The binder covers a patch of a bacterial Tyr recombinase domain-containing protein where a loop rich in aromatic side chains lies beside several helical segments. Arginine, lysine, histidine and threonine give the rest of the patch a polar, partly basic character. The binder is a nanobody (VHH), and both chains are numbered sequentially, with no antibody numbering scheme.

Target sequence: MPKVDRNGQAAVLQVDDLDRVFAQLPQPHRLIFQIAYYTAARIGEVVQLQAEDVLKSHLVYRAQNTKTKRTREVAIAPPLRKLLDQAQLPRSGYLFPGRFGWHLTTRACDKALREAVDYLGIRGVSTHSFRRSLLTYLHFEKGHSLRTLQQITQHQDIGNLAKYLEVGKLEADEALRSAWE

Starting nanobody: QVQLVESGGGVVQPGRSLRLSCAASGSISNIKAMGWYRQAPGKQRELVASINIVFGPINYADSVKGRFTISRDNSKNTMYLQMNSLKPEDTAVYYCYAFEAVYDDDLDETEYDYWGQGTQVTVSS

The two are predicted to dock like this:
């Protein structure tokens, strides 16, 4: 199945498709992608989480483990808290151990995702779809500003975030049209 | 490239001790774990002991727990296996092993396995 949509970007998953994909994923991959979704994180960041990074109210993505090289503390949404509490996570080391106490690879996560979405017949899905789906939900459904989303994702340039969410002329036209209604 | 050189093998009587050494050299900054495997004639290679260099967890095969101790000297990039109370069943070729993980800019990693040439340990009267 294609990993990108018609614009060359990872597909945005609707809620029903998200639920179907999560249900099809085996553990621990399901939880990895759920964390990626609820925190708008890259899979490479999630697989590097350690036991001490899971605080009561926040997850910590350490600077050395992020593409932006900046530490990011992300609030734990209530549904994610429930998933984390139920998961019986390791008390030390990586949350998702692979060989020799090292973490699971992103390639293993991508393989699991490929098998799930191929089975479901869902097109354009990649490991980036979960982050894009949450950000799309927060911006278009919940009305949060691009500046707020920039704080969640640590995009350096708000224009790059706008392109990632495909914010464009139609949205700008609608904003002007609707301002006095 | 990682090179591993084992030493310290030999022939000993049951109940005696040996200390194996493994010197690591080359591009070693991305090694995340090291360990010892052994292979007796006609048997599959088995993990004896491993150490996660980053967090320090140590794992031992059940057959050697309490008798063998893995350790490291970071100043010499050398790993050791202290083998006490040796039994004839411990007779095998012992291989040093290293696990490396290297990340690209997208946080995708490639894992590499490195093996030494092996050192013979023979326990017999």
């Amino acid at each position: 199945m294609p990993k990108v949509d018609r614009n060359g970007q990872a597909a945005v998953l609707q809620v029903d498709d998200l639920d179907r994909v999560f249900a099809q994923l085996p553990q621990p991959h399901r939880l990895i992608f759920q964390i990626a979704y609820y925190t708008a994180a890259r899979i490479g960041e999630v697989v590097q989480l350690q036991a001490e990074d899971v605080l009561k109210s926040h997850l910590v993505y350490r600077a050395q483990n992020t593409k932006t090289k900046r530490t990011r503390e992300v609030a734990i949404a209530p549904p994610l808290r429930k998933l984390l509490d139920q998961a019986q996570l390791p008390r030390s080391g990586y949350l998702f151990p692979g060989r020799f106490g090292w973490h699971l690879t992103t390639r293993a996560c991508d393989k699991a995702l490929r098998e799930a979405v191929d089975y479901l017949g869902i097109r354009g899905v990649s490991t980036h779809s979960f982050r894009r789906s949450l950000l799309t939900y927060l911006h278009f459904e919940k009305g949060h500003s691009l500046r707020t989303l920039q704080q969640i994702t640590q995009h350096q340039d708000i224009g790059n975030l706008a392109k990632y969410l495909e914010v464009g002329k139609l949205e700008a036209d609608e904003a002007l049209r609707s301002a006095w209604e | 490239q990682v090179q591993l050189v084992e030493s310290g093998g030999g022939v000993v009587q049951p109940g005696r001790s040996l200390r194996l050494s493994c010197a690591a050299s080359g591009s070693i900054s991305n090694i995340k774990a090291m360990g010892w495997y052994r292979q007796a004639p006609g048997k599959q290679r088995e993990l004896v002991a491993s150490i996660n260099i980053v967090f320090g967890p140590i794992n031992y095969a059940d057959s050697v727990k309490g008798r063998f101790t893995i350790s490291r000297d970071n100043s010499k990039n050398t790993m050791y296996l202290q083998m006490n109370s040796l039994k004839p069943e411990d007779t095998a070729v012992y291989y040093c092993y290293a696990f490396e993980a290297v990340y690209d800019d997208d946080l995708d990693e490639t894992e590499y396995d490195y093996w030494g040439q092996g050192t013979q340990v023979t326990v017999s009267s």

At the start, all three of the nanobody's binding loops (CDRs) gather around target Phe100 and Trp102. The long CDR3 also reaches target His103, Thr105 and Thr106, lays a leucine near Gly44 and Thr66, and forms salt bridges with Lys67 and Arg99.

All structures and effects on binding here are computed, not measured. Each mutant is built on and compared with the best design so far, called the reference, which is initially the starting nanobody.

## Mutant 1

Tyr103→Asp and Asp105→Met both fall in CDR3. Binder Tyr103 rests against target Gln48 and His103 and hydrogen bonds to Trp102 and His103, while binder Asp105 only grazes target Lys67.

The mutant scores far below the reference and is dropped. No reliable pose emerges, so its contacts are unknown. Aspartate probably cannot fill the space of an aromatic ring, although the two substitutions are not tested separately.

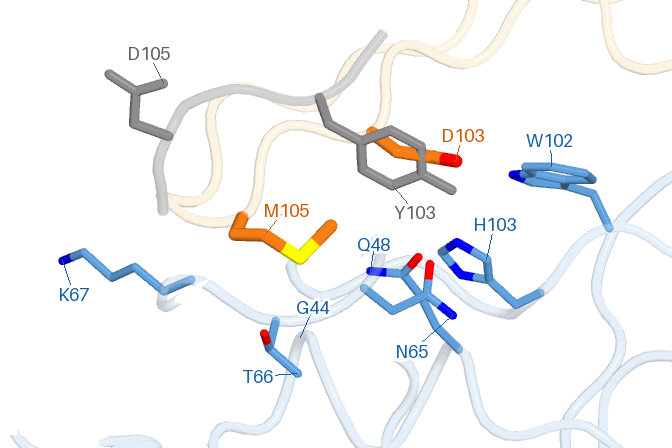
Tyr103→Asp and Asp105→Met on the reference pose, with old side chains gray, new ones orange, and target residues, including Gln48, Lys67, Trp102 and His103, blue. Throughout, dashed lines are the polar contacts of just the one model drawn; the description keeps to bonds found in a majority of the models.

## Mutant 2

Lys32→Pro in CDR1 is paired with Glu109→Gly in CDR3. The lysine lies against target Trp102. The glutamate touches target His103 and Thr105 and hydrogen bonds to the backbone of Thr105 and Thr106.

Computed binding goes down sharply, and the nanobody cannot be placed with confidence. Glycine has no side chain to accept hydrogen bonds, and proline restricts the CDR1 backbone, so either could be responsible.

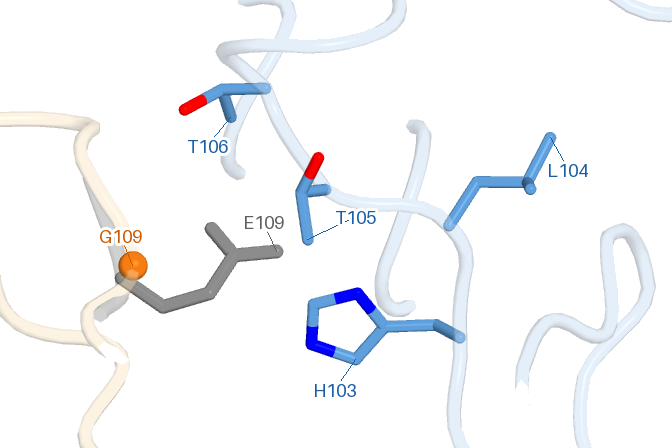
Glu109→Gly on the reference pose, beside target His103, Thr105 and Thr106.

## Mutant 3

This mutant combines Lys32→Arg with Phe55→Ser and Ile58→Thr in CDR2. Binder Lys32 contacts target Trp102, binder Phe55 sits against target Gln50, Gly93 and Tyr94, and binder Ile58 has no stable partner.

The set is predicted to weaken binding and is not kept. It trades hydrophobic bulk in CDR2 for small polar side chains, but without a dependable pose the contacts cannot explain the decline.

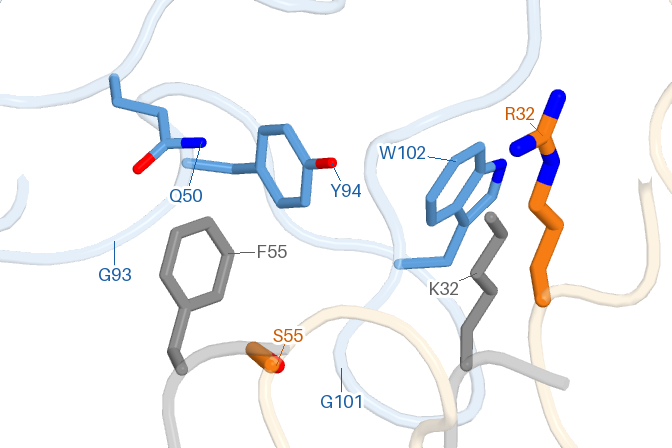
Phe55→Ser and Lys32→Arg with target Gln50, Gly93, Tyr94 and Trp102.

## Mutant 4

The substitutions are Asn52→Lys and Phe55→Trp in CDR2, and Leu107→Ile in CDR3. The asparagine hydrogen bonds to the backbone of target Phe100, and the phenylalanine covers target Gln50, Gly93 and Tyr94. The leucine nestles among target Gly44, Glu45, Asn65 and Thr66.

Together they are predicted to be severely damaging, and no clear binding mode remains. Lysine may be too long to reproduce the asparagine's hydrogen bond, and the other two changes alter shapes that already meet the target.

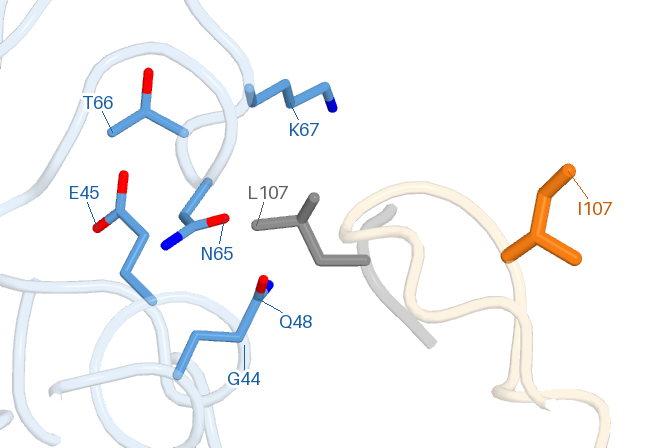
Leu107→Ile on the reference pose, among target Gly44, Glu45, Asn65 and Thr66.

## Mutant 5

Leu107→Ile now comes with Ser50→His. The leucine occupies the site between target Gly44 and Thr66, and the small CDR2 serine lies against target Phe100.

The pair scores far below the reference, with an uncertain placement. Histidine could crowd target Phe100, while isoleucine branches closer to the backbone than leucine and may fit its site less well.

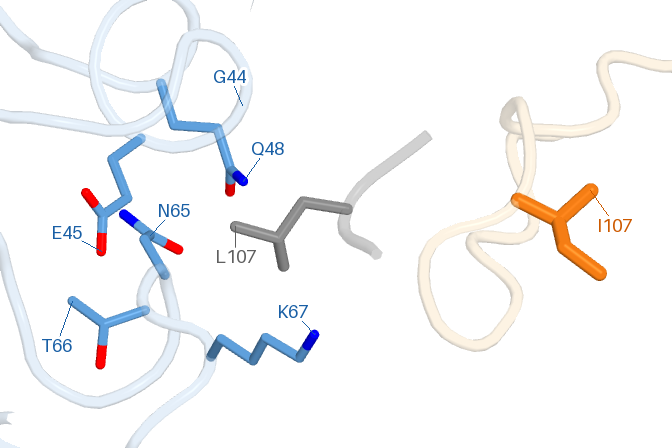
Leu107→Ile overlaid on the reference near target Gly44, Glu45, Thr66 and Lys67.

## Mutant 6

Thr110→Asp and Asp113→Gly shift a negative charge along CDR3. Binder Thr110 makes no consistent contact, whereas binder Asp113 forms a salt bridge with target Arg99.

Predicted binding weakens greatly, and the model settles on no trustworthy pose. Net charge is unchanged, which suggests that the location of the charge matters or that glycine loosens the base of the loop.

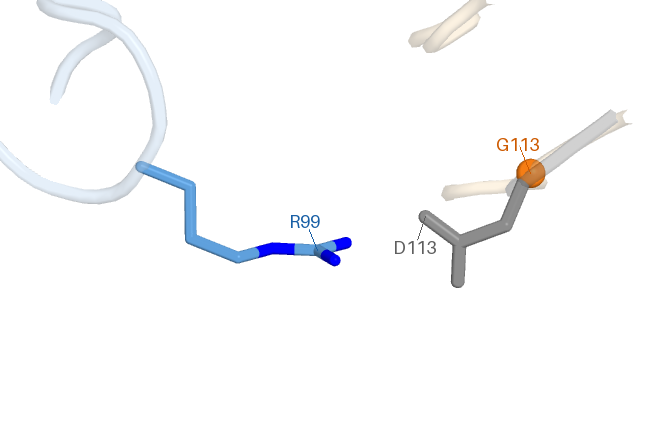
Asp113→Gly on the reference pose, next to target Arg99.

## Mutant 7

Asn52→Arg lengthens the side chain that bonds to the backbone of target Phe100. Leu107→Ala shortens the one that meets target Gly44, Glu45, Asn65 and Thr66.

Computed binding falls steeply, leaving no reliable contacts to inspect. Alanine probably leaves a gap, and arginine brings bulk and positive charge to a spot held by a compact, neutral amide.

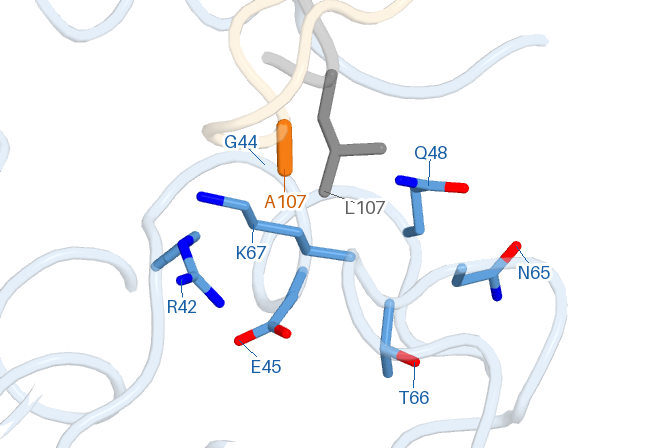
Leu107→Ala with target Arg42, Gly44, Glu45, Asn65 and Thr66.

## Mutant 8

Lys32→Pro is joined by Tyr97→Glu and Glu109→Arg in CDR3. The lysine and tyrosine lean on target Trp102 and Phe100, respectively, and the glutamate bonds to the target backbone at Thr105 and Thr106.

This combination is predicted to be highly damaging and yields no convincing complex. Plausible causes include placing a charge against target Phe100 and swapping a hydrogen bond acceptor for a donor at binder position 109. The proline may also contribute.

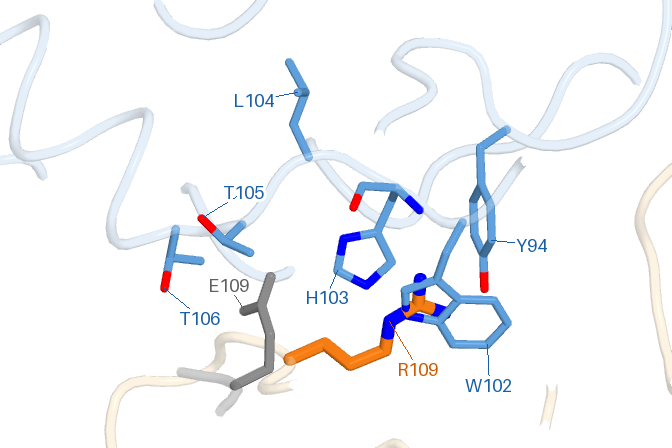
Glu109→Arg overlaid on the reference beside target Trp102, His103, Thr105 and Thr106.

## Mutant 9

Asp105→Thr and Asp113→Gln neutralize two acidic residues of CDR3. The first aspartate brushes target Lys67, and the second pairs with target Arg99.

The mutant scores below the reference, which is still the starting nanobody. Its pose is uncertain, but reduced attraction to these basic target residues is a reasonable inference.

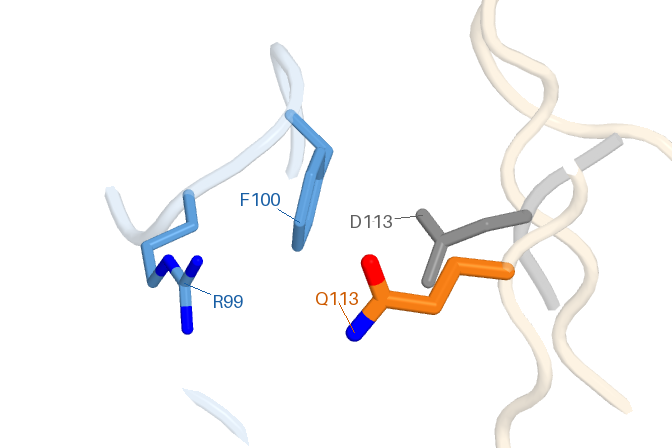
Asp113→Gln with target Arg99 and Phe100.

## Mutant 10

Lys32→Arg is combined with Pro57→Glu in CDR2. The lysine rests on target Trp102, and the proline has no lasting contact with the target.

The pair is predicted to be advantageous, and both substitutions enter the reference. Binder Arg32 still lies against target Trp102, and binder Glu57 just reaches target Gly101. Binder Tyr103 loses its hydrogen bond to target Trp102, and binder Glu109 no longer touches target His103. Arginine's flat, charged end may suit the indole ring, or removing proline may relax CDR2, but the credit cannot be divided.

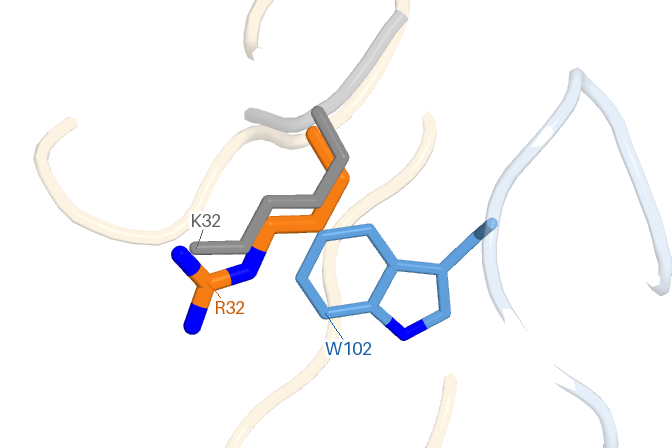
Lys32→Arg beside target Trp102.

## Mutant 11

Tyr103→Leu, Asp105→Glu and Leu107→Ile all alter CDR3. In the new reference, the tyrosine contacts target Gln48, Trp102 and His103, with a hydrogen bond to the histidine. The aspartate skims target Lys67, and the leucine touches target Gly44 and Thr66.

Computed binding goes far down, and no credible pose is found. The changes at binder positions 105 and 107 look conservative but alter reach and branching, and leucine at 103 is probably a poor substitute for a flat ring.

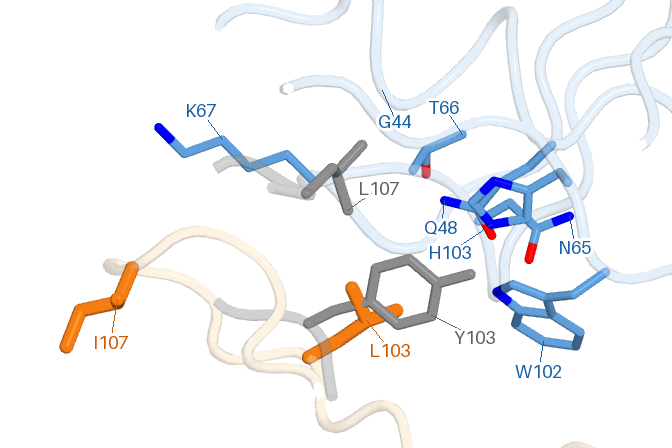
Tyr103→Leu and Leu107→Ile on the reference pose, with target Gly44, Gln48, Thr66 and His103.

## Mutant 12

Ile31→Val trims a CDR1 residue that has no regular target contact. Tyr103→Phe removes the hydroxyl from the residue that meets target Gln48 and Trp102 and hydrogen bonds to His103.

The mutant scores below the reference and is set aside. Binder Phe103 stays against target Gln48 and His103, without the hydrogen bond or the Trp102 contact. Binder Leu107 gains contact with target Arg42, and at target Thr106, binder Glu109 gains a backbone hydrogen bond while binder Asp108 loses its bond. The lost polar contacts may matter here, or valine may support CDR1 less well.

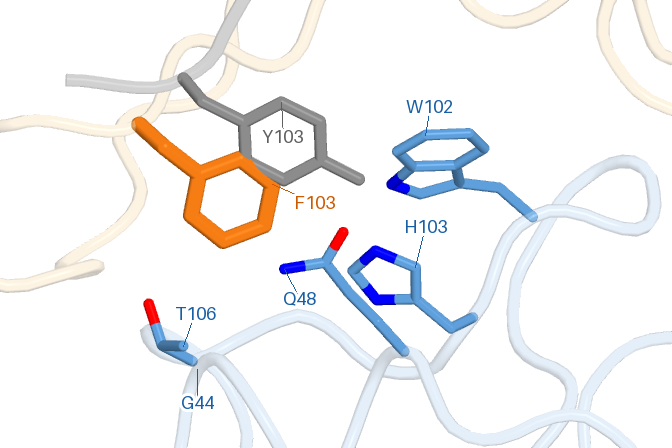
Tyr103→Phe with target Gln48, Trp102, His103 and Thr106.

## Mutant 13

Tyr103→Ile and Leu107→Val put beta-branched side chains into CDR3. They replace the ring lying against target Gln48, Trp102 and His103, and the leucine next to target Gly44 and Thr66.

The pair is predicted to weaken binding greatly, and the complex is poorly defined. Hydrophobicity alone seems insufficient at one or both positions, where length and shape probably count too.

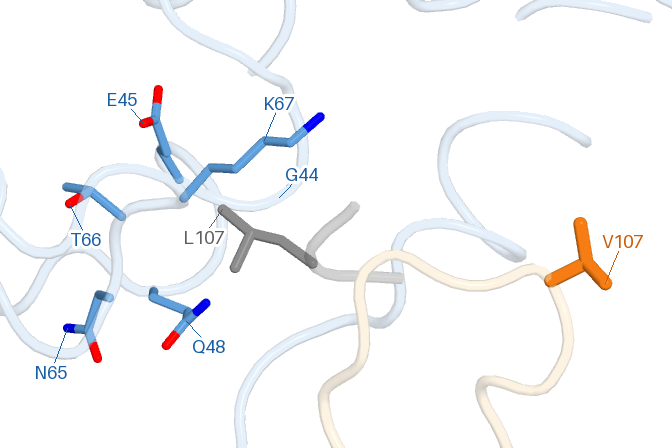
Leu107→Val on the reference pose, among target Gly44, Glu45, Asn65 and Thr66.

## Mutant 14

Phe99→Trp accompanies Tyr103→Phe in CDR3. Binder Phe99 sits against target Arg99, Phe100 and Trp102. Binder Tyr103 touches target Gln48 and Trp102 and bonds to His103.

Computed binding goes up, and both substitutions are carried forward. Binder Trp99 spans target Phe100, Trp102 and Thr105, while binder Phe103 retains target Gln48 and His103. New hydrogen bonds join binder Tyr97 to target Arg99, binder Asp108 to target His128, and the backbone of binder Glu109 to target Thr106. Binder Phe55 leaves target Gln50 and Gly93, and binder Ala101 leaves target Trp102.

Since Tyr103→Phe also occurs in the lower-scoring mutant 12, the larger ring at position 99 is a plausible source of the gain, though neither substitution is tested alone.

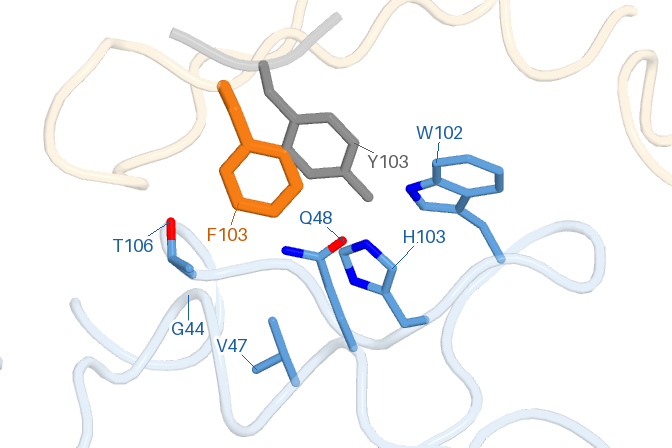
Tyr103→Phe among target Gly44, Val47, Gln48 and His103.

## Mutant 15

Ile53→Leu in CDR2 and Val102→Lys in CDR3 replace residues that have no persistent contact with the target.

The pair is predicted to be tolerated, scoring about level with the reference, and is not adopted. Neither new side chain engages the target, which probably explains why even an added charge makes little difference.

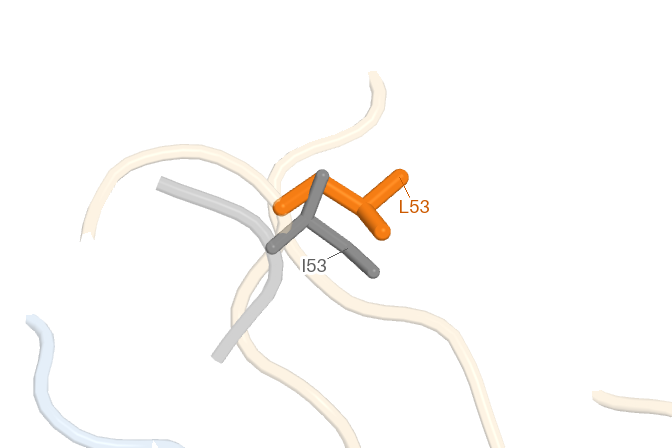
Ile53→Leu, with no target residue near enough to be drawn.

## Mutant 16

Phe55→Ser and Ile58→Thr are combined with Val102→Lys. Binder Phe55 now rests on target Tyr94 and Trp102, while the isoleucine and valine lack steady partners.

The mutant is predicted to strengthen binding and becomes the reference. None of the new side chains holds a stable contact. Target Trp102, however, gains a hydrogen bond with the backbone of binder Arg32, plus packing and a hydrogen bond with binder Asn52.

Removing the phenyl ring may let these neighbours settle around the tryptophan. The same CDR2 substitutions are part of mutant 3, which scores below its reference, so any benefit appears to depend on the surrounding sequence.

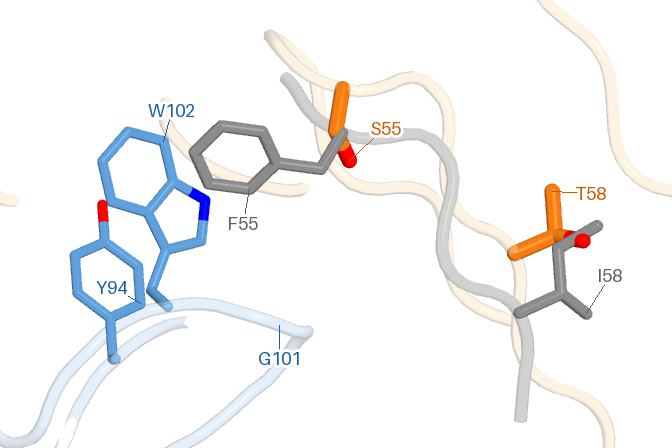
Phe55→Ser and Ile58→Thr with target Tyr94, Gly101 and Trp102.

## The resulting design

Mutant 16 is the best design overall, scoring far above the start with a confidently predicted interface. It carries Lys32→Arg, Phe55→Ser, Pro57→Glu, Ile58→Thr, Phe99→Trp, Val102→Lys and Tyr103→Phe.

Final nanobody: QVQLVESGGGVVQPGRSLRLSCAASGSISNIRAMGWYRQAPGKQRELVASINIVSGETNYADSVKGRFTISRDNSKNTMYLQMNSLKPEDTAVYYCYAWEAKFDDDLDETEYDYWGQGTQVTVSS

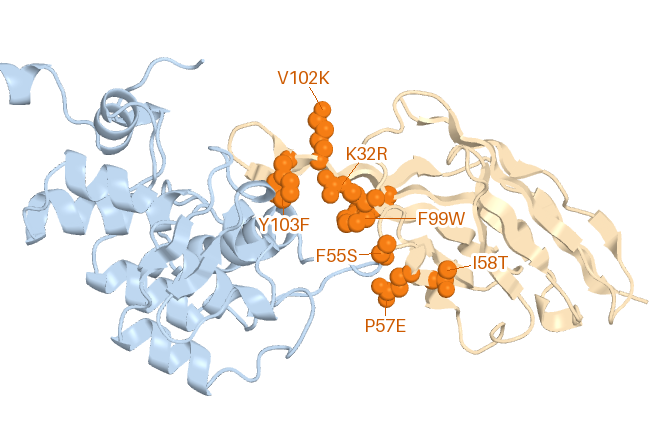
The whole final complex, with the target pale blue, the binder pale orange, and side chains that differ from the start as orange spheres.

## What this target wants

The predictions favor a close fit around target Phe100 and Trp102. On the binder, small Ala33 and Ser50 and aromatic Tyr97 meet the phenylalanine, Arg32 and Val54 meet the tryptophan, and the compact amide of Asn52 and large ring of Trp99 engage both.

Further along CDR3, they favor an aromatic ring at position 103, against target Gln48 and His103, and leucine at 107, near target Glu45 and Thr66. Acidic side chains serve the polar surface: binder Asp106 pairs with target Lys67, while binder Asp108, Glu109 and Glu111 hydrogen bond to target His128, Thr106 and Thr105, respectively.

Binder changes to avoid include long basic residues at 52, proline at 32, histidine at 50, nonaromatic residues at 103, glutamate at 97, and replacement of Leu107, Glu109 or Asp113, although the last has no steady contact in the final model. These warnings all come from combined substitutions, so individual blame is uncertain. Binder positions 53, 55, 57, 58 and 102 appear to offer more freedom, with predicted effects that can depend on the rest of the design.